# Fitting a minibinder to an HxlR-type protein

The starting design is a helical minibinder of 77 residues that lays its third helix against the target, a bacterial HTH hxlR-type domain-containing protein.

Target sequence: MADQYPSRSDCPINYALESFGDKWTLLIIRDLMFNAKQSFGELLTSPEKISTNILTDRLKSLEATGIISREVCADNRSKCVYSLTAKGRDLLPIMLEITQWSARHYKDVSTPAAFLKRLDEDKAGVIRQIKAMWDDQQKP

Starting binder: LTRDERAYQRKMYRRGRRLARALERLLREKRRPETRRRAREAIGEARDFAREFDARDPNGGFMLIYIEMLIRDLAAA

Folding the sequences together gives this model.
Amino acid sequence: MADQYPSRSDCPINYALESFGDKWTLLIIRDLMFNAKQSFGELLTSPEKISTNILTDRLKSLEATGIISREVCADNRSKCVYSLTAKGRDLLPIMLEITQWSARHYKDVSTPAAFLKRLDEDKAGVIRQIKAMWDDQQKP
Amino acid sequence: LTRDERAYQRKMYRRGRRLARALERLLREKRRPETRRRAREAIGEARDFAREFDARDPNGGFMLIYIEMLIRDLAAA
């Protein structure tokens, strides 16, 4: 029995689009990665005003693709804790590249100019510092 | 966003920028004993800000991350 669906193609860009190529999934990843959100209720407070139905669907897809994990679910009133997996955290450099691209092409981004300058000067260092912050949060 | 929500976001963003600049200044001057006390006080204020400045602003996370980076730089130096 075929229990695996072949991807539309083996192109790595297509694999990425299938994982997070819609208008909502990267915003959920942003909130998990940068805004310290973990619960359904917290994620629902996105300023882009994601609906409960879309959020539910996208969280299921992110879980199925291994980008997030879900721990202890009592009901859909946001008692589950969502976190990025190692696969999800590997999106950090991509998310920073997207941030830089937007800052170059849009005049009204609210990202702190000093943070953007630090990204331009030493992105690898910024990545290391953010990863260190994650590691410290997980230490006993 | 409503007019009031945008005004609140601008106020909180300006507060975050002021805190970041204060931390940057302290980082440049951290060798002095009185600077260490001021740094500890500024770190406390920045953590209070982080609890109040909530993730409803989609760009607020980068402000919080940057402030946390400065706190860590100040503590490590």

Binder Phe62, Ile65 and Met69 rest on a hydrophobic patch that includes target Phe34, Phe115, Ile130 and Met133. At one end, the backbone of binder Gly61 hydrogen-bonds to target Asn35. At the other, binder Arg72 and Asp73 form salt bridges with target Asp136 and Arg118.

All structures and outcomes here are computed predictions, untested by experiment. Each trial mutates the incumbent, the best binder so far.

## 1. Position 13

What comes of changing tyrosine 13 to arginine, when this first-helix tyrosine hydrogen-bonds to the backbone of target Ser110?

The design ranks better and becomes the incumbent. The arginine only grazes Ser110, so the contacts do not explain the gain.

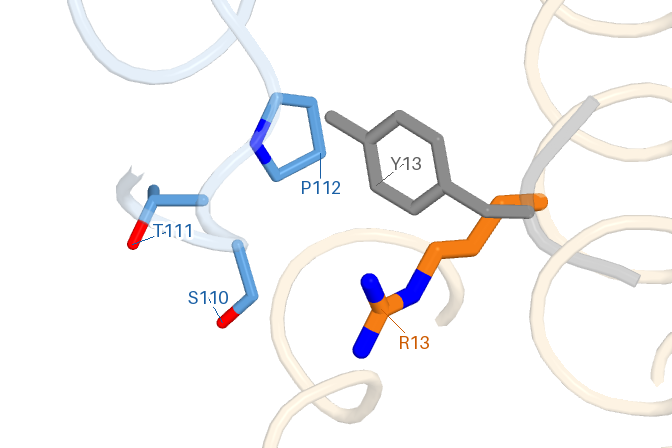
Tyrosine 13 (gray) to arginine (orange), beside target Ser110, Thr111 and Pro112 (blue). Throughout, dashed lines are the polar contacts of just the one model drawn; the discussion ignores those that don't recur across predictions.

## 2. Positions 13, 24 and 65

Binder Arg13 and Glu24 graze target Ser110 and Ala114, while binder Ile65 lies against target Phe34, Ile130 and Met133. What follows from arginine 13 to glutamine, glutamate 24 to valine and isoleucine 65 to leucine?

Predicted affinity falls. The leucine keeps those neighbors and adds target Phe115, but both light contacts fade. No single mutation can be blamed.

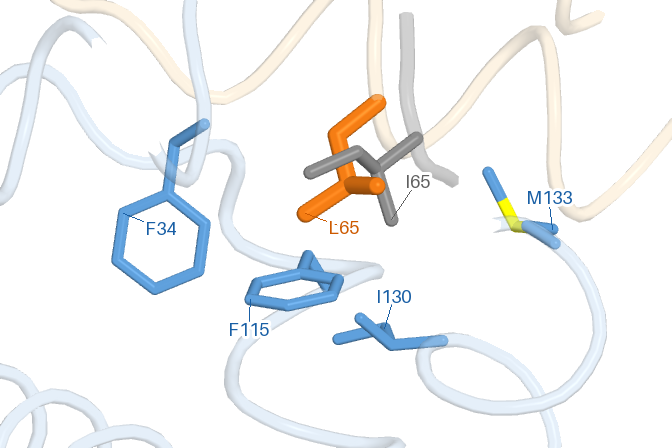
Isoleucine 65 to leucine, among target Phe34, Phe115, Ile130 and Met133.

## 3. Positions 13, 61 and 65

Binder Gly61 bonds to target Asn35, a helical turn from the packed Ile65. How does the binder fare with arginine 13 to histidine, glycine 61 to tyrosine and isoleucine 65 to methionine?

It ranks worse and cannot be placed reliably on the target. Perhaps a ring has no room where the backbone approaches so closely.

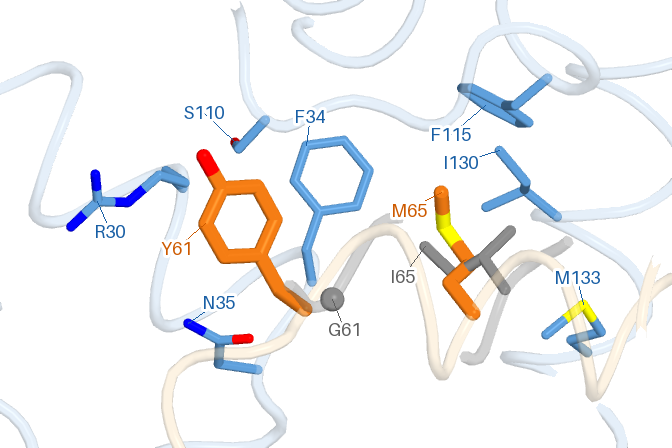
Isoleucine 65 to methionine and glycine 61 to tyrosine, near target Phe34, Asn35 and Ile130.

## 4. Positions 59, 62 and 63

Binder Phe62 nestles among target Phe34, Thr99, Thr111 and Phe115. Nearby, binder Asn59 brushes target Asn35, Pro47 and Ser110, and binder Met63 covers target Pro112. What about asparagine 59 to serine, phenylalanine 62 to methionine and methionine 63 to glutamine?

The result ranks worse. The serine rests on Ser110 and the others keep their partners, so the cost may lie in poorer hydrophobic packing.

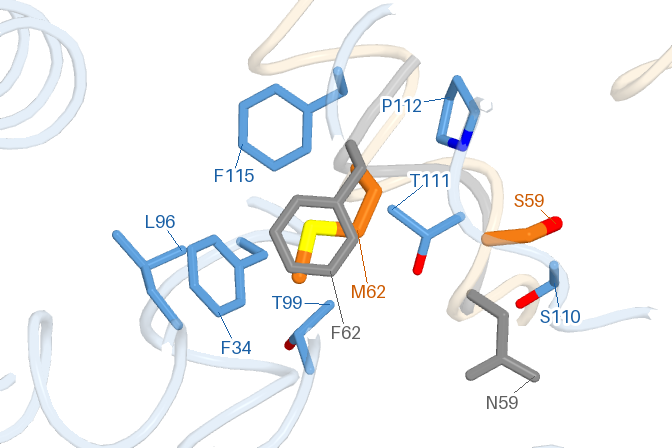
Phenylalanine 62 to methionine and asparagine 59 to serine, near target Phe34, Ser110 and Phe115.

## 5. Positions 61, 65 and 68

Binder Glu68 joins Ile65 against target Met133, while binder Gly61 holds target Asn35. What happens with glycine 61 to valine, isoleucine 65 to glutamine and glutamate 68 to tyrosine?

Predicted affinity falls sharply, and no dependable arrangement emerges. Crowding at 61 and a polar amide on the hydrophobic patch are both plausible causes.

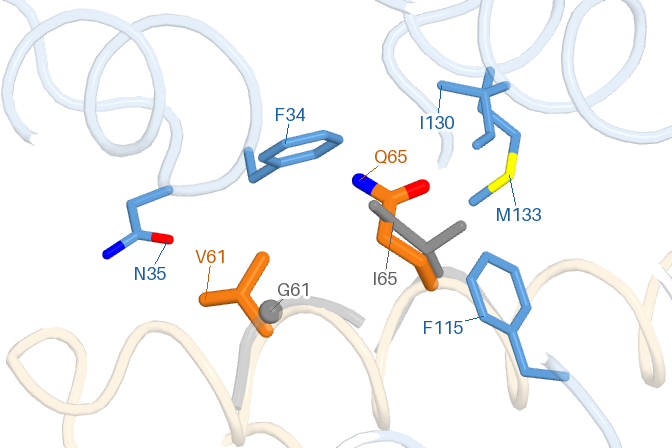
Isoleucine 65 to glutamine and glycine 61 to valine, near target Phe34, Asn35 and Met133.

## 6. Position 5

Binder Glu5 has no lasting contact with the target. Does glutamate 5 to glutamine matter?

The ranking is essentially unchanged, and the incumbent stays. The glutamine finds no partner either, suggesting that this charge matters little here.

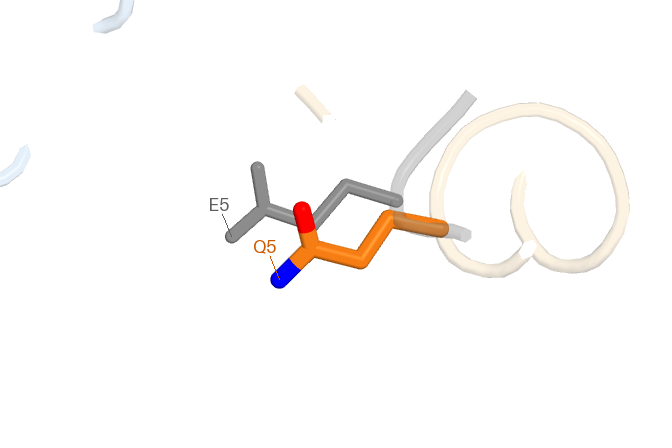
Glutamate 5 to glutamine, with no target residue near enough to draw.

## 7. Positions 59, 62 and 72

Binder Arg72 leans on target Met133 and pairs with Asp136, along the helix from the binder's packed Phe62 and loosely engaged Asn59. Where do asparagine 59 to lysine, phenylalanine 62 to tyrosine and arginine 72 to asparagine lead?

The design ranks worse. The lysine skims target Ser110, while the tyrosine and asparagine hydrogen-bond to target Thr99 and Gln129. These bonds apparently fail to repay the loss of the salt bridge and of binder Gly61's backbone bond.

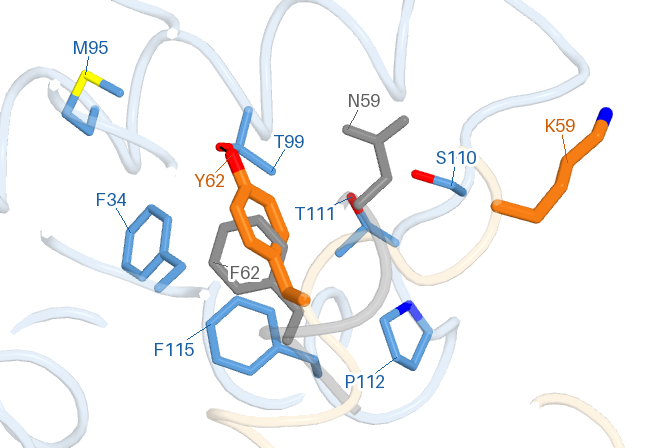
Phenylalanine 62 to tyrosine and asparagine 59 to lysine, near target Phe34, Thr99 and Ser110.

## 8. Positions 24, 62 and 73

Binder Asp73 engages target Arg118 and Gln129, binder Phe62 sits in the hydrophobic patch, and Glu24 is peripheral. What is the effect of glutamate 24 to glutamine, phenylalanine 62 to serine and aspartate 73 to serine?

This variant ranks far worse, and its placement is uncertain. The small serines probably sacrifice both core packing and a charge pair.

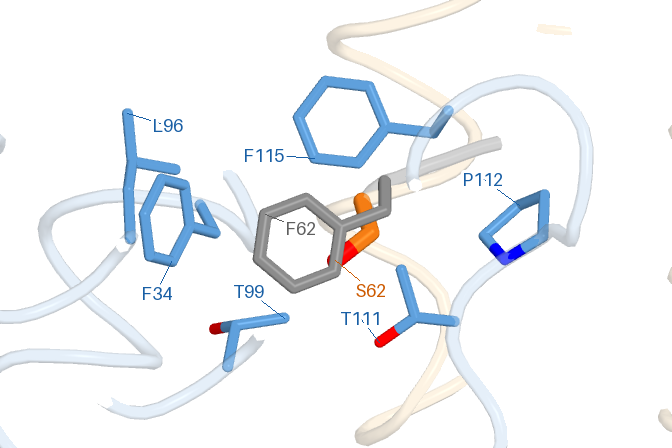
Phenylalanine 62 to serine, among target Phe34, Thr99, Thr111 and Phe115.

## 9. Positions 29, 59 and 68

Binder Glu29 has no stable partner, Asn59 skims the target's loops, and binder Glu68 meets target Met133. What of glutamate 29 to arginine, asparagine 59 to aspartate and glutamate 68 to alanine?

Predicted affinity holds about level, so none is kept. The aspartate hydrogen-bonds to target Ser110, and the alanine still reaches Met133, suggesting that 68 needs no long side chain.

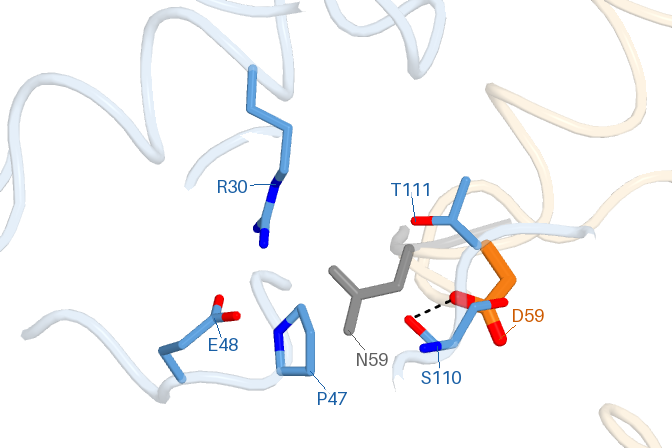
Asparagine 59 to aspartate, near target Arg30, Ser110 and Thr111.

## 10. Position 72

Binder Arg72 combines packing against target Met133 with a salt bridge to Asp136. How does arginine 72 to phenylalanine compare?

It ranks worse. The ring lies against target Ala132, Met133 and Asp136, while binder Glu68 loses contact with Met133. The missing charge pair is the likely cost.

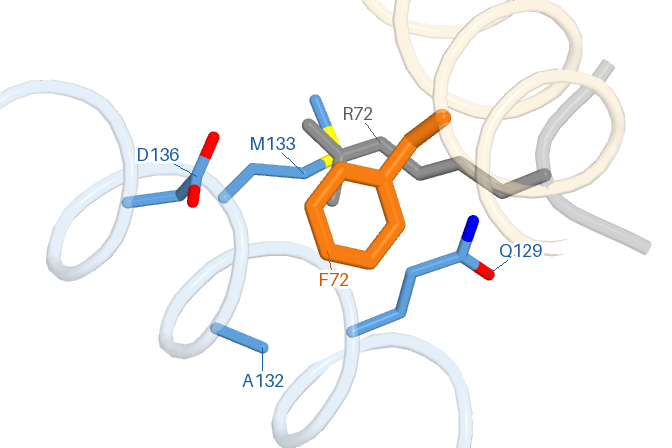
Arginine 72 to phenylalanine, beside target Ala132, Met133 and Asp136.

## 11. Positions 13, 63 and 72

Binder Arg13, Met63 and Arg72 meet target Ser110, Pro112 and Asp136, respectively. What do arginine 13 to tyrosine, methionine 63 to glutamine and arginine 72 to proline bring?

Predicted affinity falls steeply, leaving no trustworthy model of the complex. Proline lacks both the charge and a backbone amide hydrogen, so it may disturb the helix, though the other mutations may contribute.

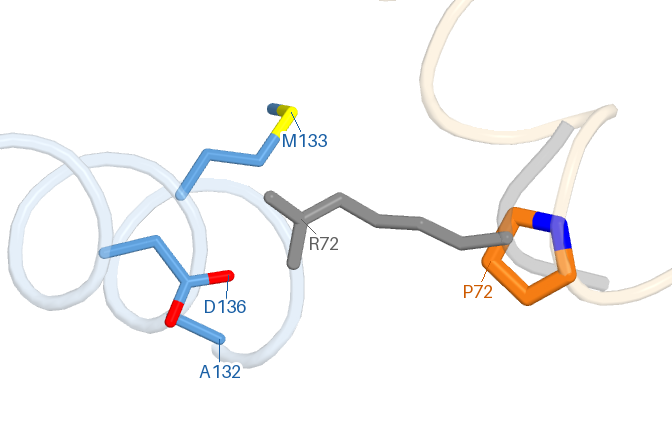
Arginine 72 to proline, beside target Ala132, Met133 and Asp136.

## 12. Position 62

Binder Phe62 touches target Phe34 and Phe115 as well as the more polar Thr99 and Thr111. What does phenylalanine 62 to histidine do alone?

The design ranks worse, although the histidine keeps these neighbors and hydrogen-bonds to Thr111. Burying a polar ring probably costs more in lost hydration than that bond returns.

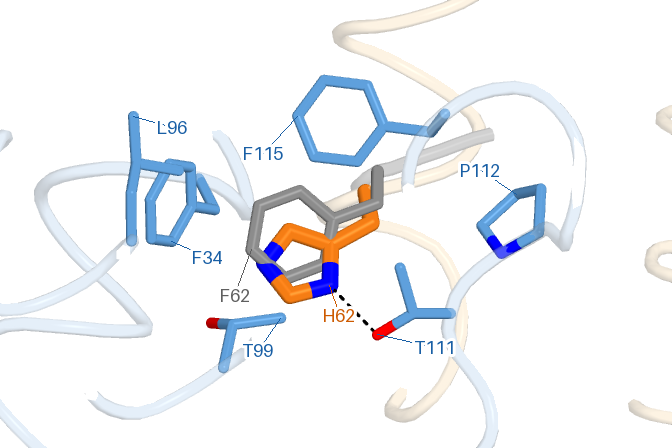
Phenylalanine 62 to histidine, among target Phe34, Thr99, Thr111 and Phe115.

## 13. Position 72

Binder Arg72 offers target Asp136 a positive charge. What if it offers a hydroxyl, through arginine 72 to tyrosine?

Predicted affinity falls. The tyrosine hydrogen-bonds to Asp136 and covers target Ala132 and Met133, but a neutral bond seems a poor substitute for the salt bridge.

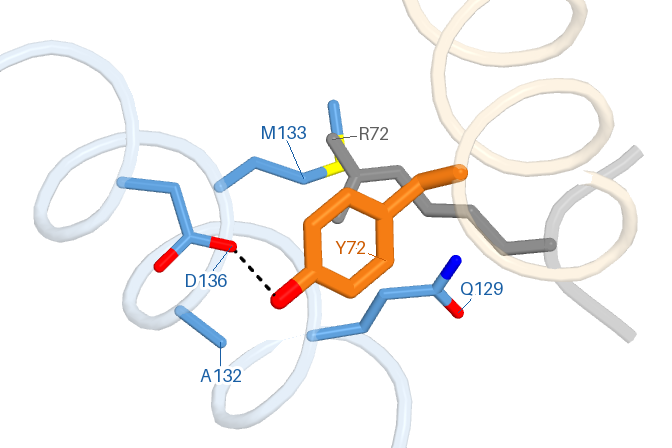
Arginine 72 to tyrosine, beside target Ala132, Met133 and Asp136.

## 14. Positions 13, 66 and 69

Binder Tyr66 rests on target Ala114 and Phe115, and binder Met69 reaches among target Phe115, Arg118, Val126, Gln129 and Met133. How do arginine 13 to tyrosine, tyrosine 66 to leucine and methionine 69 to glutamine fare?

Together they rank worse. The restored tyrosine regains its bond to target Ser110, and the leucine keeps its predecessor's partners. The glutamine bonds to Arg118 and Gln129 but abandons the hydrophobic neighbors, a likely source of the loss.

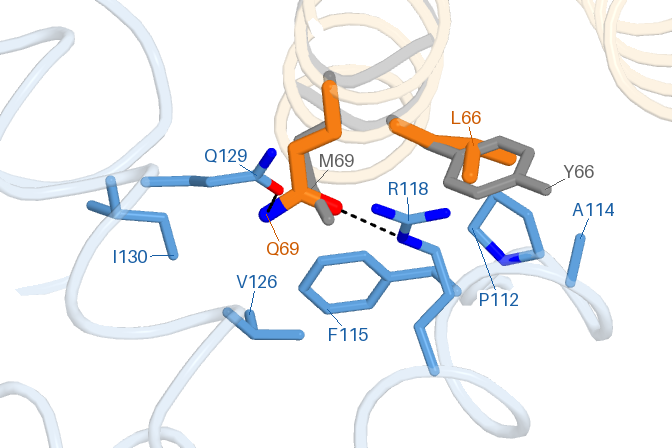
Methionine 69 to glutamine and tyrosine 66 to leucine, near target Phe115, Arg118 and Gln129.

## 15. Positions 4, 59 and 66

Binder Asp4 has no lasting contact, Asn59 only faint ones, and Tyr66 lies on target Ala114 and Phe115. What results from aspartate 4 to leucine, asparagine 59 to aspartate and tyrosine 66 to isoleucine?

Predicted affinity rises sharply, and all three enter the incumbent. The leucine settles on target Gly41, the aspartate hydrogen-bonds to target Ser110 and Thr111, and the isoleucine adds target Pro112. Binder Glu5 now meets target Thr45, and binder Tyr8 engages target Asn35 and Lys37.

Since the same aspartate belongs to the neutral trial 9, the newly engaged first helix may explain much of the gain, but no mutation is isolated.

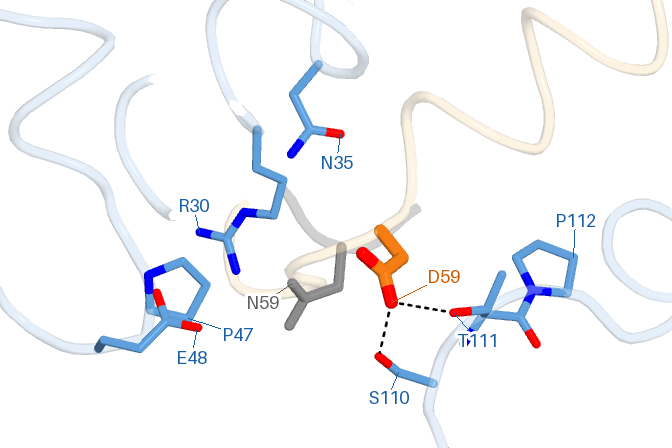
Asparagine 59 to aspartate, near target Asn35, Ser110 and Thr111.

## 16. Positions 62, 66 and 68

Binder Phe62 and Ile66 now share target Pro112 and Phe115, and binder Glu68 remains on target Met133. What about phenylalanine 62 to leucine, isoleucine 66 to tyrosine and glutamate 68 to alanine?

The design ranks better and takes over as incumbent. The leucine fits against target Phe34, Pro112 and Phe115, the tyrosine extends to target Arg118, and the alanine retains Met133. Position 62 apparently needs a well-fitting nonpolar group, which need not be aromatic.

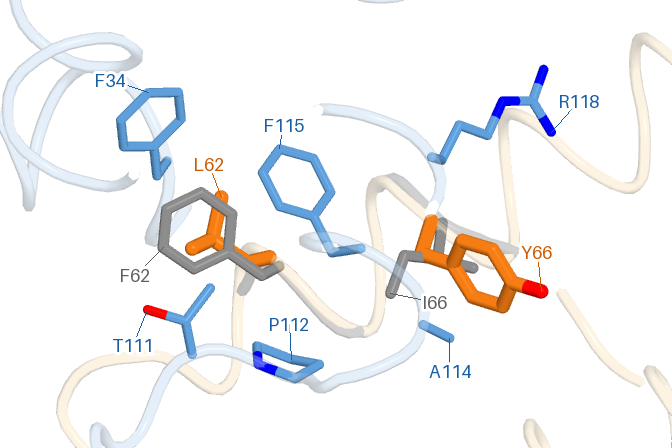
Phenylalanine 62 to leucine and isoleucine 66 to tyrosine, near target Phe34, Phe115 and Arg118.

## 17. Positions 5, 15 and 58

Binder Glu5 and Arg15 touch target Thr45 and Ala36. Binder Pro58 rests on target Pro47 and Ser110, its backbone bonded to Asn35. What follows from glutamate 5 to serine, arginine 15 to valine and proline 58 to glutamine?

Predicted affinity falls. The serine scarcely reaches Thr45, the valine has no steady partner, and the glutamine only brushes Pro47. Shorter side chains and a looser loop could each contribute.

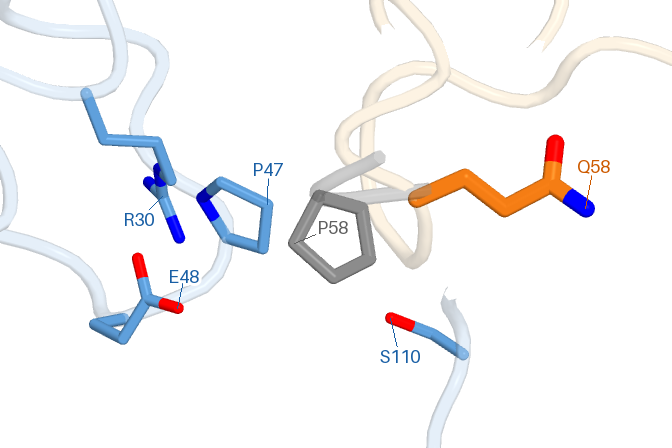
Proline 58 to glutamine, near target Pro47, Glu48 and Ser110.

## 18. Positions 4, 11 and 60

Binder Lys11 pairs with target Glu42 and bonds to the backbone of Ala36. Binder Leu4 covers target Gly41, and binder Gly60 skims target Asn35. Where do leucine 4 to glutamine, lysine 11 to tryptophan and glycine 60 to threonine leave the design?

It ranks far worse. The glutamine stays on Gly41, but the tryptophan makes neither of lysine's bonds and the threonine loses touch. Binder Asp59 also loses its bond to the backbone of target Thr111. The damage plausibly spans both helix and loop.

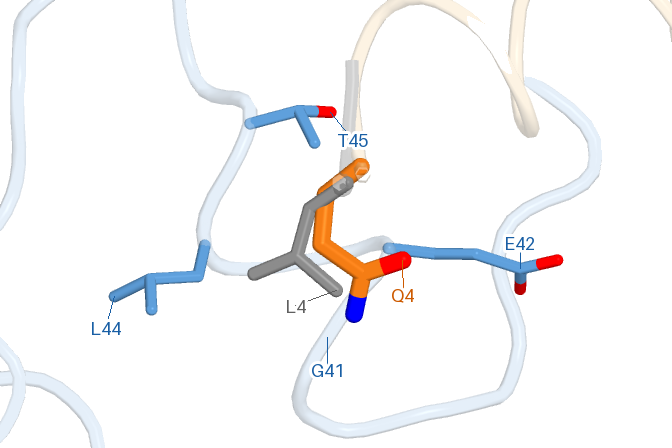
Leucine 4 to glutamine, beside target Gly41, Glu42 and Thr45.

## What this target wants

The best design comes from trial 16 and ranks far better than the start, with a confidently predicted interface. It differs by Leu4, Arg13, Asp59, Leu62 and Ala68.

Final binder: LTRLERAYQRKMRRRGRRLARALERLLREKRRPETRRRAREAIGEARDFAREFDARDPDGGLMLIYIAMLIRDLAAA

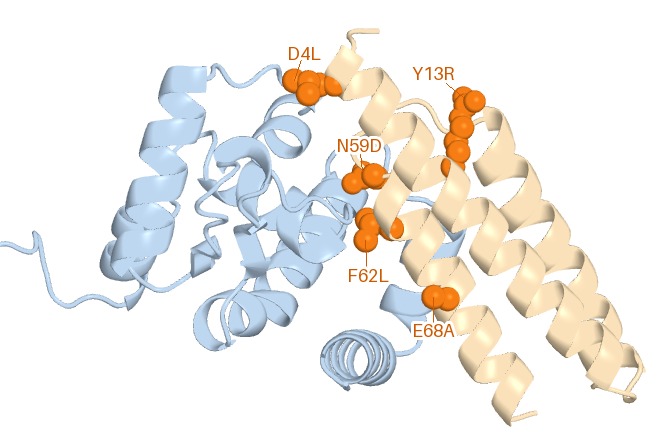
The final complex, with the target pale blue, the binder pale orange and side chains changed from the start as orange spheres.

The predictions favor nonpolar side chains at binder positions 62, 65 and 69, here leucine, isoleucine and methionine, over the patch formed by target Phe34, Phe115, Ile130 and Met133. Binder Met63 and Tyr66 flank them, and alanine suffices at 68. Complementary charges line the rim, with binder Arg72, Asp73 and Lys11 facing target Asp136, Arg118 and Glu42.

They also favor a close-fitting turn, with binder Pro58 and Gly61 bonding through their backbones to target Asn35 and binder Asp59 engaging target Ser110 and Thr111. The first helix extends the interface, placing binder Leu4 on target Gly41, and arginine outranks tyrosine at binder position 13 for no evident reason.

The clearest things to avoid in the binder are a polar ring at 62 and an aromatic replacement for Arg72. Combined mutations also argue, less firmly, against bulk at 60 or 61, polar groups at 63, 65 or 69, proline within the third helix, and giving up Pro58, Lys11 or Asp73.